The chemical problem at this site on the E9imm peptide, from Actinomycetes, was how to cover a surface crowded with carboxylates. Aspartates and a glutamate lie among leucine, methionine, phenylalanine and histidine side chains, so an antibody Fv has to reach the nonpolar patches without leaving the nearby charges short of water or hydrogen bonds. All structures and outcomes here were computed, and none came from an assay.

Target sequence: MLDITRAELIELVRRVMAADEDTDTYLQLLDTRTPHPAIADLIFHPPIELRDASAEQIVDAALSYRPIVL

Starting Fv: VH: EVQLLESGGGLVQPGGSLRLSCAASGFTFRYHDMSWVRQAPGKGLEWVSAIWGSGGSTYYADSVKGRFTISRDNSKNTLYLQMNSLRAEDTAVYYCAKGYRPPYGFKFWGQGTLVTVSS VL: DIQMTQSPSSLSASVGDRVTITCRASQSIDYYLNWYQQKPGKAPKLLIYAADKLQSGVPSRFSGSGSGTDFTLTISSLQPEDFATYYCQQGYSPVYTFGQGTKVEIK

Co-folded model of the target and the binder:
Amino acid sequence: MLDITRAELIELVRRVMAADEDTDTYLQLLDTRTPHPAIADLIFHPPIELRDASAEQIVDAALSYRPIVL
Amino acid sequence: EVQLLESGGGLVQPGGSLRLSCAASGFTFRYHDMSWVRQAPGKGLEWVSAIWGSGGSTYYADSVKGRFTISRDNSKNTLYLQMNSLRAEDTAVYYCAKGYRPPYGFKFWGQGTLVTVSS
Amino acid sequence: DIQMTQSPSSLSASVGDRVTITCRASQSIDYYLNWYQQKPGKAPKLLIYAADKLQSGVPSRFSGSGSGTDFTLTISSLQPEDFATYYCQQGYSPVYTFGQGTKVEIK
């Protein structure tokens, strides 16, 4: 299994954000490599503080997710 | 290939209840918002309800709010519409619909299931 | 809710004609406007998304334009298979809405 870096996660999010077709493979990688329980929702329905967020901000939100606090 | 198949339509009396299902395949269901869209005979399209991929939020047209409940079971790849307190104006073909993401429209539609509300 | 108003409600045209259908939103919806074609007894088919983007497999005679509140679907040279009803739909609000439809009849 290849390690996935923060930079690679950011690139995956950029591709999902820019795509107008199915990116389920990219979402699956993001889903398995971050603690966020609903990564597609975070990207497609960002909370208002992340509305114009960069892919970096989305990845950092996903990596910092804490189930109890949120 | 993406496939959506609605079921559960039929004839029901006013005030009755009916549950529609949409079986989904060919994509990772939990990643995608789903919608119900209906069309009364001889009339235009009316969006009814949507649910986020995770099930985290739901949205309804005013015409059905409080009577219809959208839900999903991501383990079964199935979308549901529970319809209560049915009225004659709910008579329509009900479609399950999916797009890539919300602003990009509904690329995939089922064949529809007919609900008839009549005495 | 955002109201979507189409014009005209119906039209008749000859094969080869240029046809335009307009759609007006009750508030700005940016470019989040989609167009669908529906033939009798069939589910709708997405033609145009994001105001001006042609869906895969849709003939290039179809095009979309506009932003904000005013949008247009154009068929550059009407064909016999284009007999259908056309709908606009806004994707800006989580509560989506369709226009009332425009029926296109071939003379």

Numbering runs sequentially along each chain and follows no antibody scheme. Each trial was compared with the reference, meaning the best design up to that point.

## Trial 1: heavy-chain Gly53

With alanine in place of heavy-chain Gly53, the Fv was predicted to bind more avidly than the starting design. The glycine, in CDR-H2, had only grazed target Asp41, whereas the alanine made a backbone hydrogen bond to it. Alanine restricts the backbone more than glycine does, which may have settled the loop against the carboxylate. Elsewhere, heavy-chain Arg101 gained contact with target Met17, while heavy-chain Tyr31 lost contact with target Ala40 and a hydrogen bond to the backbone of target Gln28. Ala53 was carried forward.

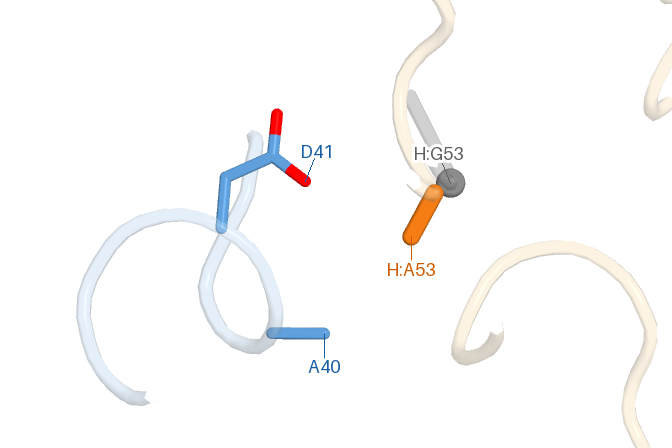
Alanine in place of heavy-chain Gly53 near target Ala40 and Asp41, with the old side chain gray, the new one orange and the target's residues blue. Each close-up shows one of several predicted models, with close polar atoms joined by dashes; a bond that most other predictions lack is treated as absent in the text.

## Trial 2: heavy-chain His32 and Trp52

When alanine went in place of heavy-chain His32 and serine in place of heavy-chain Trp52, predicted binding weakened sharply. His32, in CDR-H1, had touched target Asp22 and hydrogen-bonded to Asp24. Trp52, in CDR-H2, had lain against target Asp41 and His45. The variant could not be placed on the target with any confidence. Removing two rings probably stripped support from both sides of the site, but the blame could not be divided between them. Both changes were dropped.

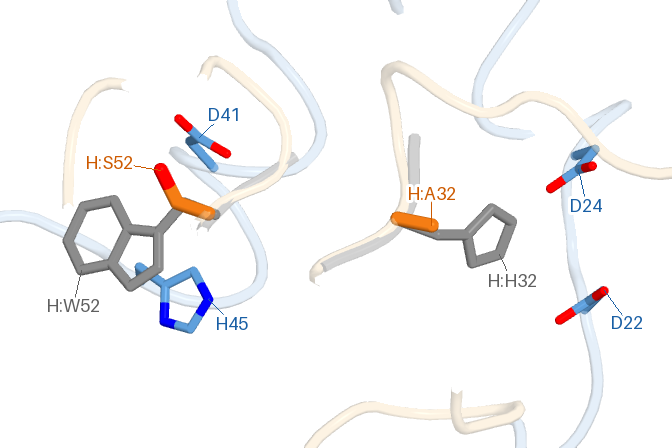
Alanine in place of heavy-chain His32 and serine in place of Trp52, laid onto the earlier design's pose with target Asp22, Asp24, Asp41 and His45.

## Trial 3: heavy-chain Arg30 and Gly56

Serine in place of heavy-chain Arg30, together with alanine in place of heavy-chain Gly56, drew a neutral computed verdict. The arginine's salt bridge from CDR-H1 to target Asp31 disappeared, and serine found no lasting contact. Position 56, in CDR-H2, only skimmed target Asp41 either way. Exposed salt bridges often earn little because water competes for both charges, which may apply here, though compensation by Ala56 was not excluded. The reference stayed.

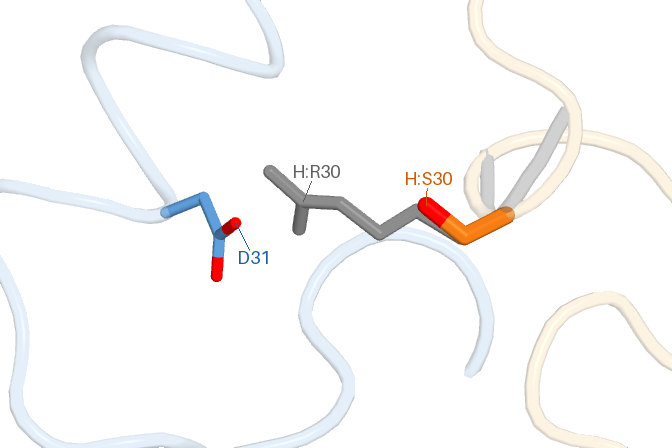
Serine in place of heavy-chain Arg30, shown with target Asp31.

## Trial 4: heavy-chain Tyr31

The predicted effect of threonine in place of heavy-chain Tyr31 was detrimental. From CDR-H1, the tyrosine had covered target Asp24, Leu27, Gln28 and Asp31, and hydrogen-bonded to Asp31. Threonine reached only Leu27 and Asp31. Heavy-chain Thr28 shifted its packing from target Asp24 to Gln28, while heavy-chain Tyr100 and light-chain Tyr49 lost interactions with target Asp20. The short, branched side chain probably covered too little of this helix face, and it was not kept.

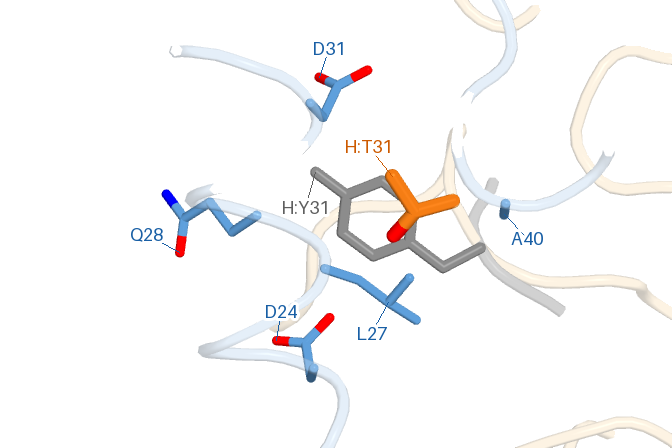
Threonine in place of heavy-chain Tyr31, with target Asp24, Leu27, Gln28, Asp31 and Ala40.

## Trial 5: heavy-chain Tyr100

The variant with histidine in place of heavy-chain Tyr100 seemed no different as a binder when modelled. This CDR-H3 tyrosine had rested on the target's acidic loop at Asp20, Glu21 and Asp22. Histidine kept Asp20 and Glu21, gave up Asp22 and added a hydrogen bond to the backbone of target Ala19. That looked like an even trade between ring surface and polar contact, and tyrosine remained.

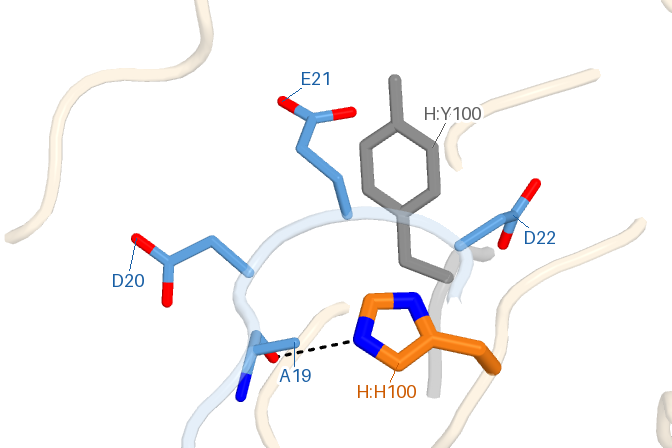
Histidine in place of heavy-chain Tyr100 beside target Ala19, Asp20, Glu21 and Asp22.

## Trial 6: heavy-chain Pro103 and light-chain Pro94

With serine in place of heavy-chain Pro103 and methionine in place of light-chain Pro94, predicted binding was better than that of the reference. Neither proline had held a consistent contact with the target, nor did the serine in CDR-H3. The methionine, however, reached from CDR-L3 to target His45, where a flexible, polarizable side chain can fit against the ring. Heavy-chain Arg101 meanwhile lost its packing against target Met17 and a hydrogen bond to the backbone of Ala19.

The new His45 contact was a plausible explanation, but removing a proline also frees a loop, and neither change was tested alone. Both entered the reference.

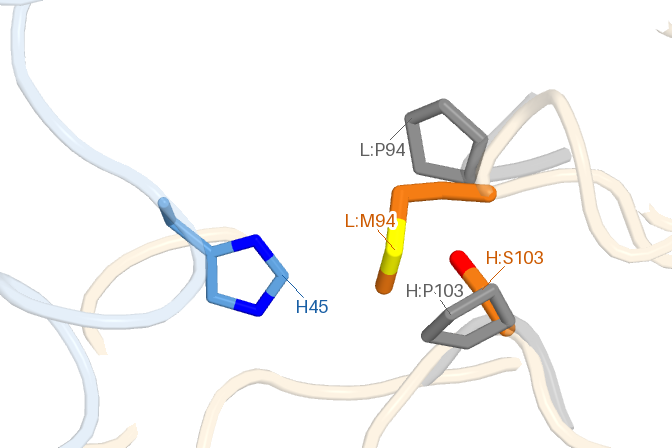
Methionine in place of light-chain Pro94 and serine in place of heavy-chain Pro103, with target His45.

## Trial 7: heavy-chain Tyr31

The mutant with leucine in place of heavy-chain Tyr31 was expected to bind more tightly than the reference. Leucine kept contact with target Leu27, Gln28 and Asp31, while giving up Asp24 and the hydrogen bond to Asp31. Its neighbours took up some slack: heavy-chain Thr28 gained packing and a hydrogen bond with target Gln28, and heavy-chain His32 settled against Asp24. Farther away, heavy-chain Tyr100 lost target Asp20 and Asp22, and heavy-chain Pro102 lost His45.

Threonine had also lacked the Asp31 hydrogen bond, so that bond seemed a poor guide to the outcome. More likely, this spot rewarded a nonpolar side chain long enough to span Leu27 and Gln28, and leucine fitted more neatly than tyrosine. Leu31 was carried forward.

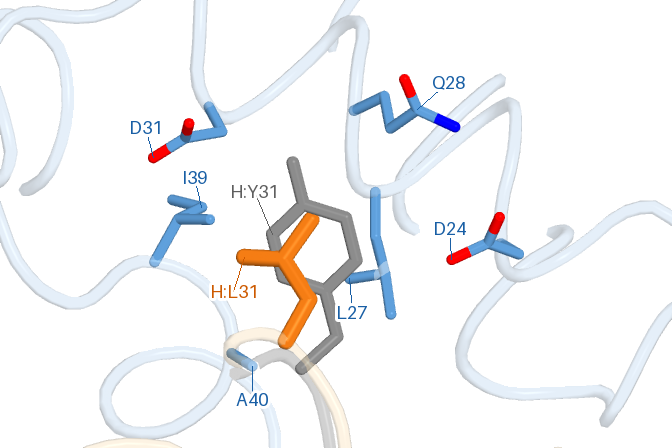
Leucine in place of heavy-chain Tyr31, with target Asp24, Leu27, Gln28, Asp31, Ile39 and Ala40.

## Trial 8: heavy-chain Phe27

With tryptophan in place of heavy-chain Phe27, predicted binding persisted essentially unchanged. Both rings only brushed target Asp24. This CDR-H1 position usually supports the loop from within, so the extra bulk probably offered the target little. Phenylalanine stayed.

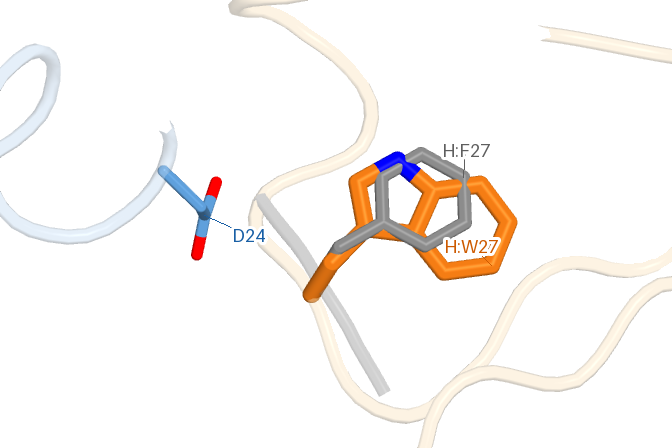
Tryptophan in place of heavy-chain Phe27 near target Asp24.

## Trial 9: heavy-chain Tyr104

For alanine in place of heavy-chain Tyr104, the computed verdict was a loss. The CDR-H3 tyrosine had sat against target Ala19, which alanine could hardly reach. Light-chain Ser56 also lost its hydrogen bond to target Glu21. Heavy-chain Tyr100 and Pro102 regained target Asp22 and His45, respectively, but apparently not to enough effect. Cover over Ala19 seemed to matter, and the change was discarded.

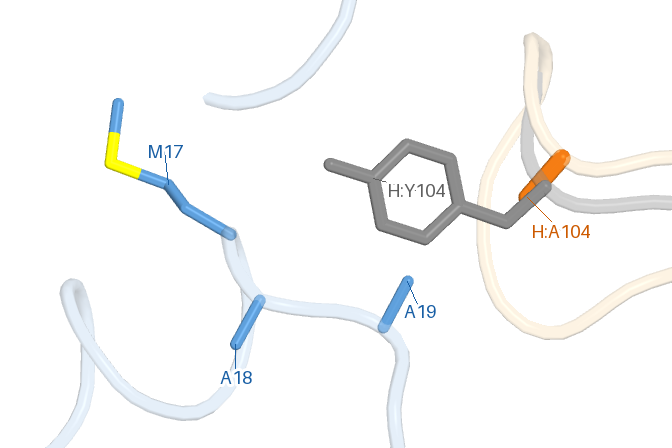
Alanine in place of heavy-chain Tyr104, with target Met17, Ala18 and Ala19.

## Trial 10: heavy-chain Trp52

Arginine in place of heavy-chain Trp52 had a strongly detrimental effect on predicted binding. It still lay against target Asp41 and His45, but lacked the tryptophan's hydrogen bond to His45 and formed no salt bridge with Asp41. Among other shifts, heavy-chain Asp33 lost its packing with His45, and heavy-chain Ser54 lost its backbone hydrogen bond to Asp41. A positive charge looks attractive beside an aspartate, yet the rigid, flat indole probably organized this corner in a way a flexible side chain could not. Tryptophan was retained.

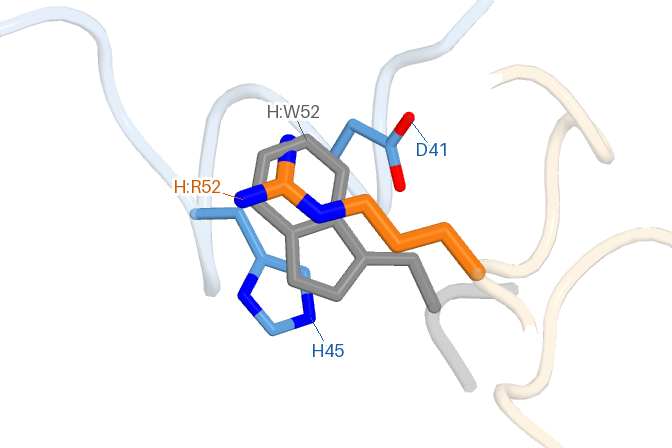
Arginine in place of heavy-chain Trp52, with target Asp41 and His45.

## Trial 11: light-chain Tyr49

Modelled with phenylalanine in place of light-chain Tyr49, the Fv appeared to bind much as before. This framework tyrosine had hydrogen-bonded to target Asp20 in the starting design, but by now it only skirted Ala18 and Ala19, as did phenylalanine. The hydroxyl seemingly had little left to do. The reference was unchanged.

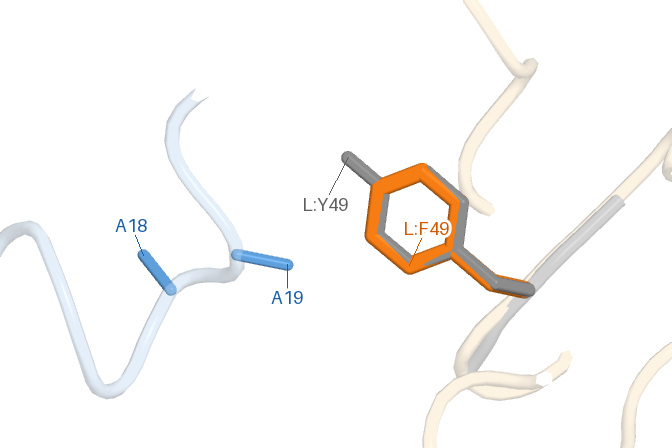
Phenylalanine in place of light-chain Tyr49 near target Ala18 and Ala19.

## Trial 12: heavy-chain Thr28 and Asp33

After isoleucine went in place of heavy-chain Thr28 and serine in place of heavy-chain Asp33, both in CDR-H1, predicted binding was far worse than that of the reference. Isoleucine kept the backbone hydrogen bond to target Asp24 and touched both Asp24 and Gln28, but could not replace threonine's side-chain hydrogen bonds to them. Serine still hydrogen-bonded to target His45, though it no longer packed against the ring. Heavy-chain Tyr100, Arg101 and Tyr104 all slipped off target Ala19.

Relieving the like-charge pairing of Asp33 with target Asp41 did not rescue the variant, nor did a few new contacts elsewhere. Either change could have caused the loss, and neither was kept.

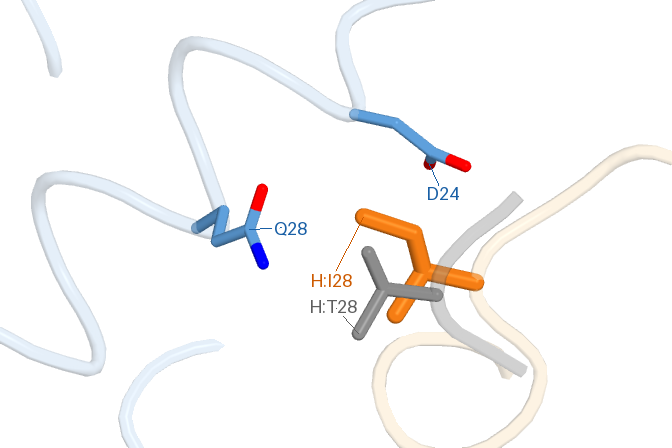
Isoleucine in place of heavy-chain Thr28, with target Asp24 and Gln28.

## Trial 13: heavy-chain Leu31

The mutant with glutamate in place of heavy-chain Leu31 was predicted to bind far less avidly. Leucine had covered target Leu27, Gln28 and Asp31, whereas the glutamate variant yielded no reliable arrangement of the complex. A carboxylate here would presumably face repulsion from Asp31 and find no partner in Leu27. Leucine stayed.

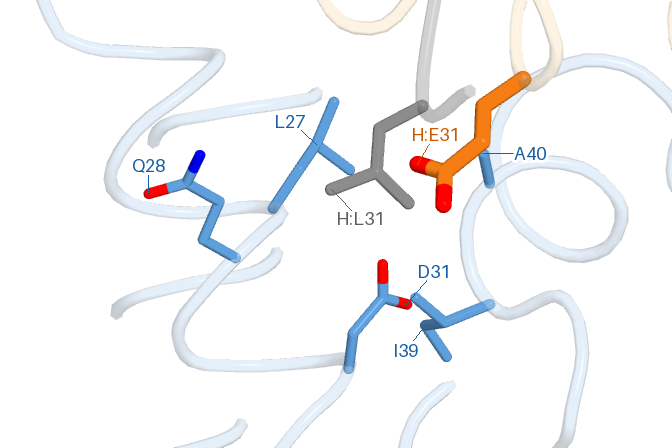
Glutamate in place of heavy-chain Leu31, with target Leu27, Gln28, Asp31, Ile39 and Ala40.

## Trial 14: heavy-chain Asp33

When phenylalanine went in place of heavy-chain Asp33, predicted binding weakened greatly. The aspartate had both hydrogen-bonded to target His45 and packed against it, while phenylalanine held no stable target contact. Light-chain Met94 lost His45 as well, although heavy-chain Ala53 regained a backbone hydrogen bond to target Asp41. As with serine, removing the charge near Asp41 came with poorer contact at His45, suggesting that aspartate's fit to the histidine outweighed the repulsion. The change was rejected.

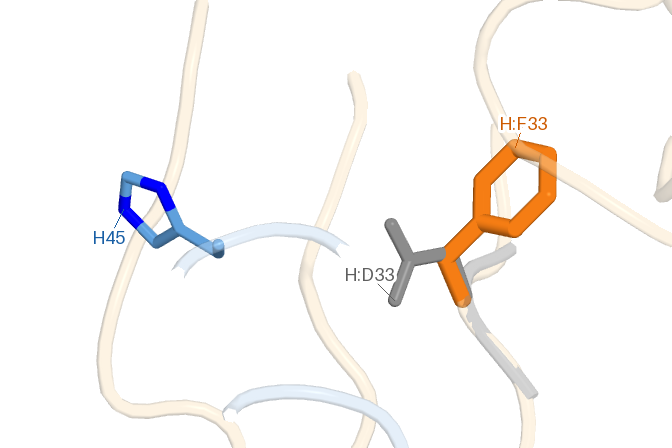
Phenylalanine in place of heavy-chain Asp33, with target His45.

## Trial 15: heavy-chain Tyr104

Leucine in place of heavy-chain Tyr104 came out neutral in the prediction. Like tyrosine, it rested against target Ala19. Taken with the alanine result, this suggested that the position needed nonpolar reach more than an aromatic ring or a hydroxyl. Tyrosine remained.

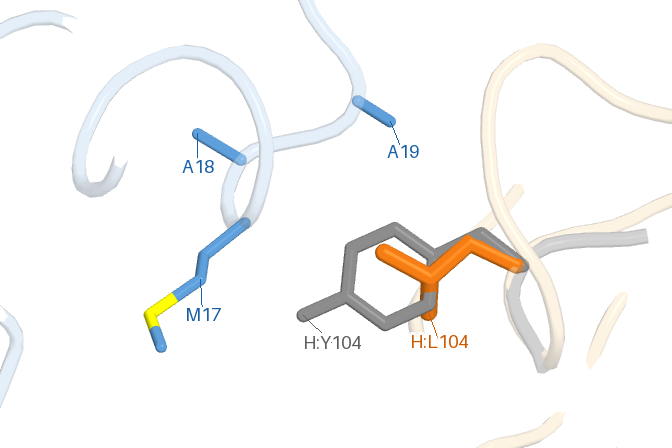
Leucine in place of heavy-chain Tyr104, with target Met17, Ala18 and Ala19.

## What the predictions favored

The best design was the one from trial 7, carrying heavy-chain Leu31, Ala53 and Ser103 and light-chain Met94. It was predicted to bind far better than the starting Fv, with a confidently modelled interface.

Final Fv: VH: EVQLLESGGGLVQPGGSLRLSCAASGFTFRLHDMSWVRQAPGKGLEWVSAIWASGGSTYYADSVKGRFTISRDNSKNTLYLQMNSLRAEDTAVYYCAKGYRPSYGFKFWGQGTLVTVSS VL: DIQMTQSPSSLSASVGDRVTITCRASQSIDYYLNWYQQKPGKAPKLLIYAADKLQSGVPSRFSGSGSGTDFTLTISSLQPEDFATYYCQQGYSMVYTFGQGTKVEIK

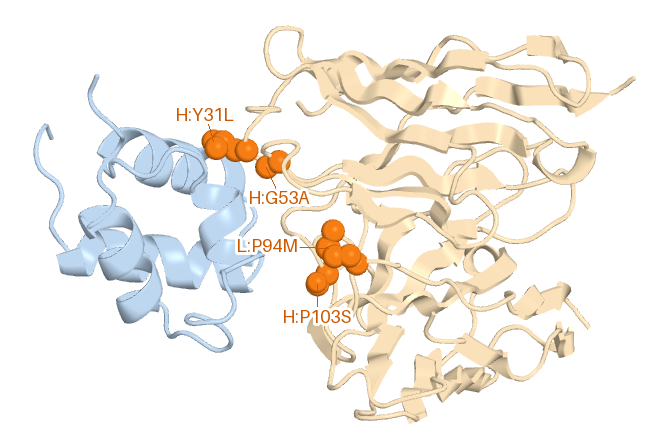
The whole final complex, with the target pale blue, the binder pale orange and the side chains that differ from the start as orange spheres.

Along the target helix from Asp24 to Asp31, the predictions favored a medium-sized nonpolar side chain at heavy-chain position 31. It was flanked by the hydrogen-bonding heavy-chain Thr28 and His32, though neither was changed alone. Around target Asp41 and His45, they favored heavy-chain Trp52 and Asp33, with alanine at 53 and Ser54 hydrogen-bonding to Asp41. Light-chain Met94 added cover for His45, with a gain predicted only in combination with heavy-chain Ser103. Over target Ala19, heavy-chain position 104 needed a side chain with reach, either tyrosine or leucine, while the untested heavy-chain Arg101 spanned target Met17, Ala19 and Phe44.

The predictions argued against glutamate or threonine at heavy-chain 31, alanine at 104, phenylalanine at 33 and arginine at 52. Acidic as this surface was, they favored close packing and well-placed hydrogen bonds over simply matching its charge.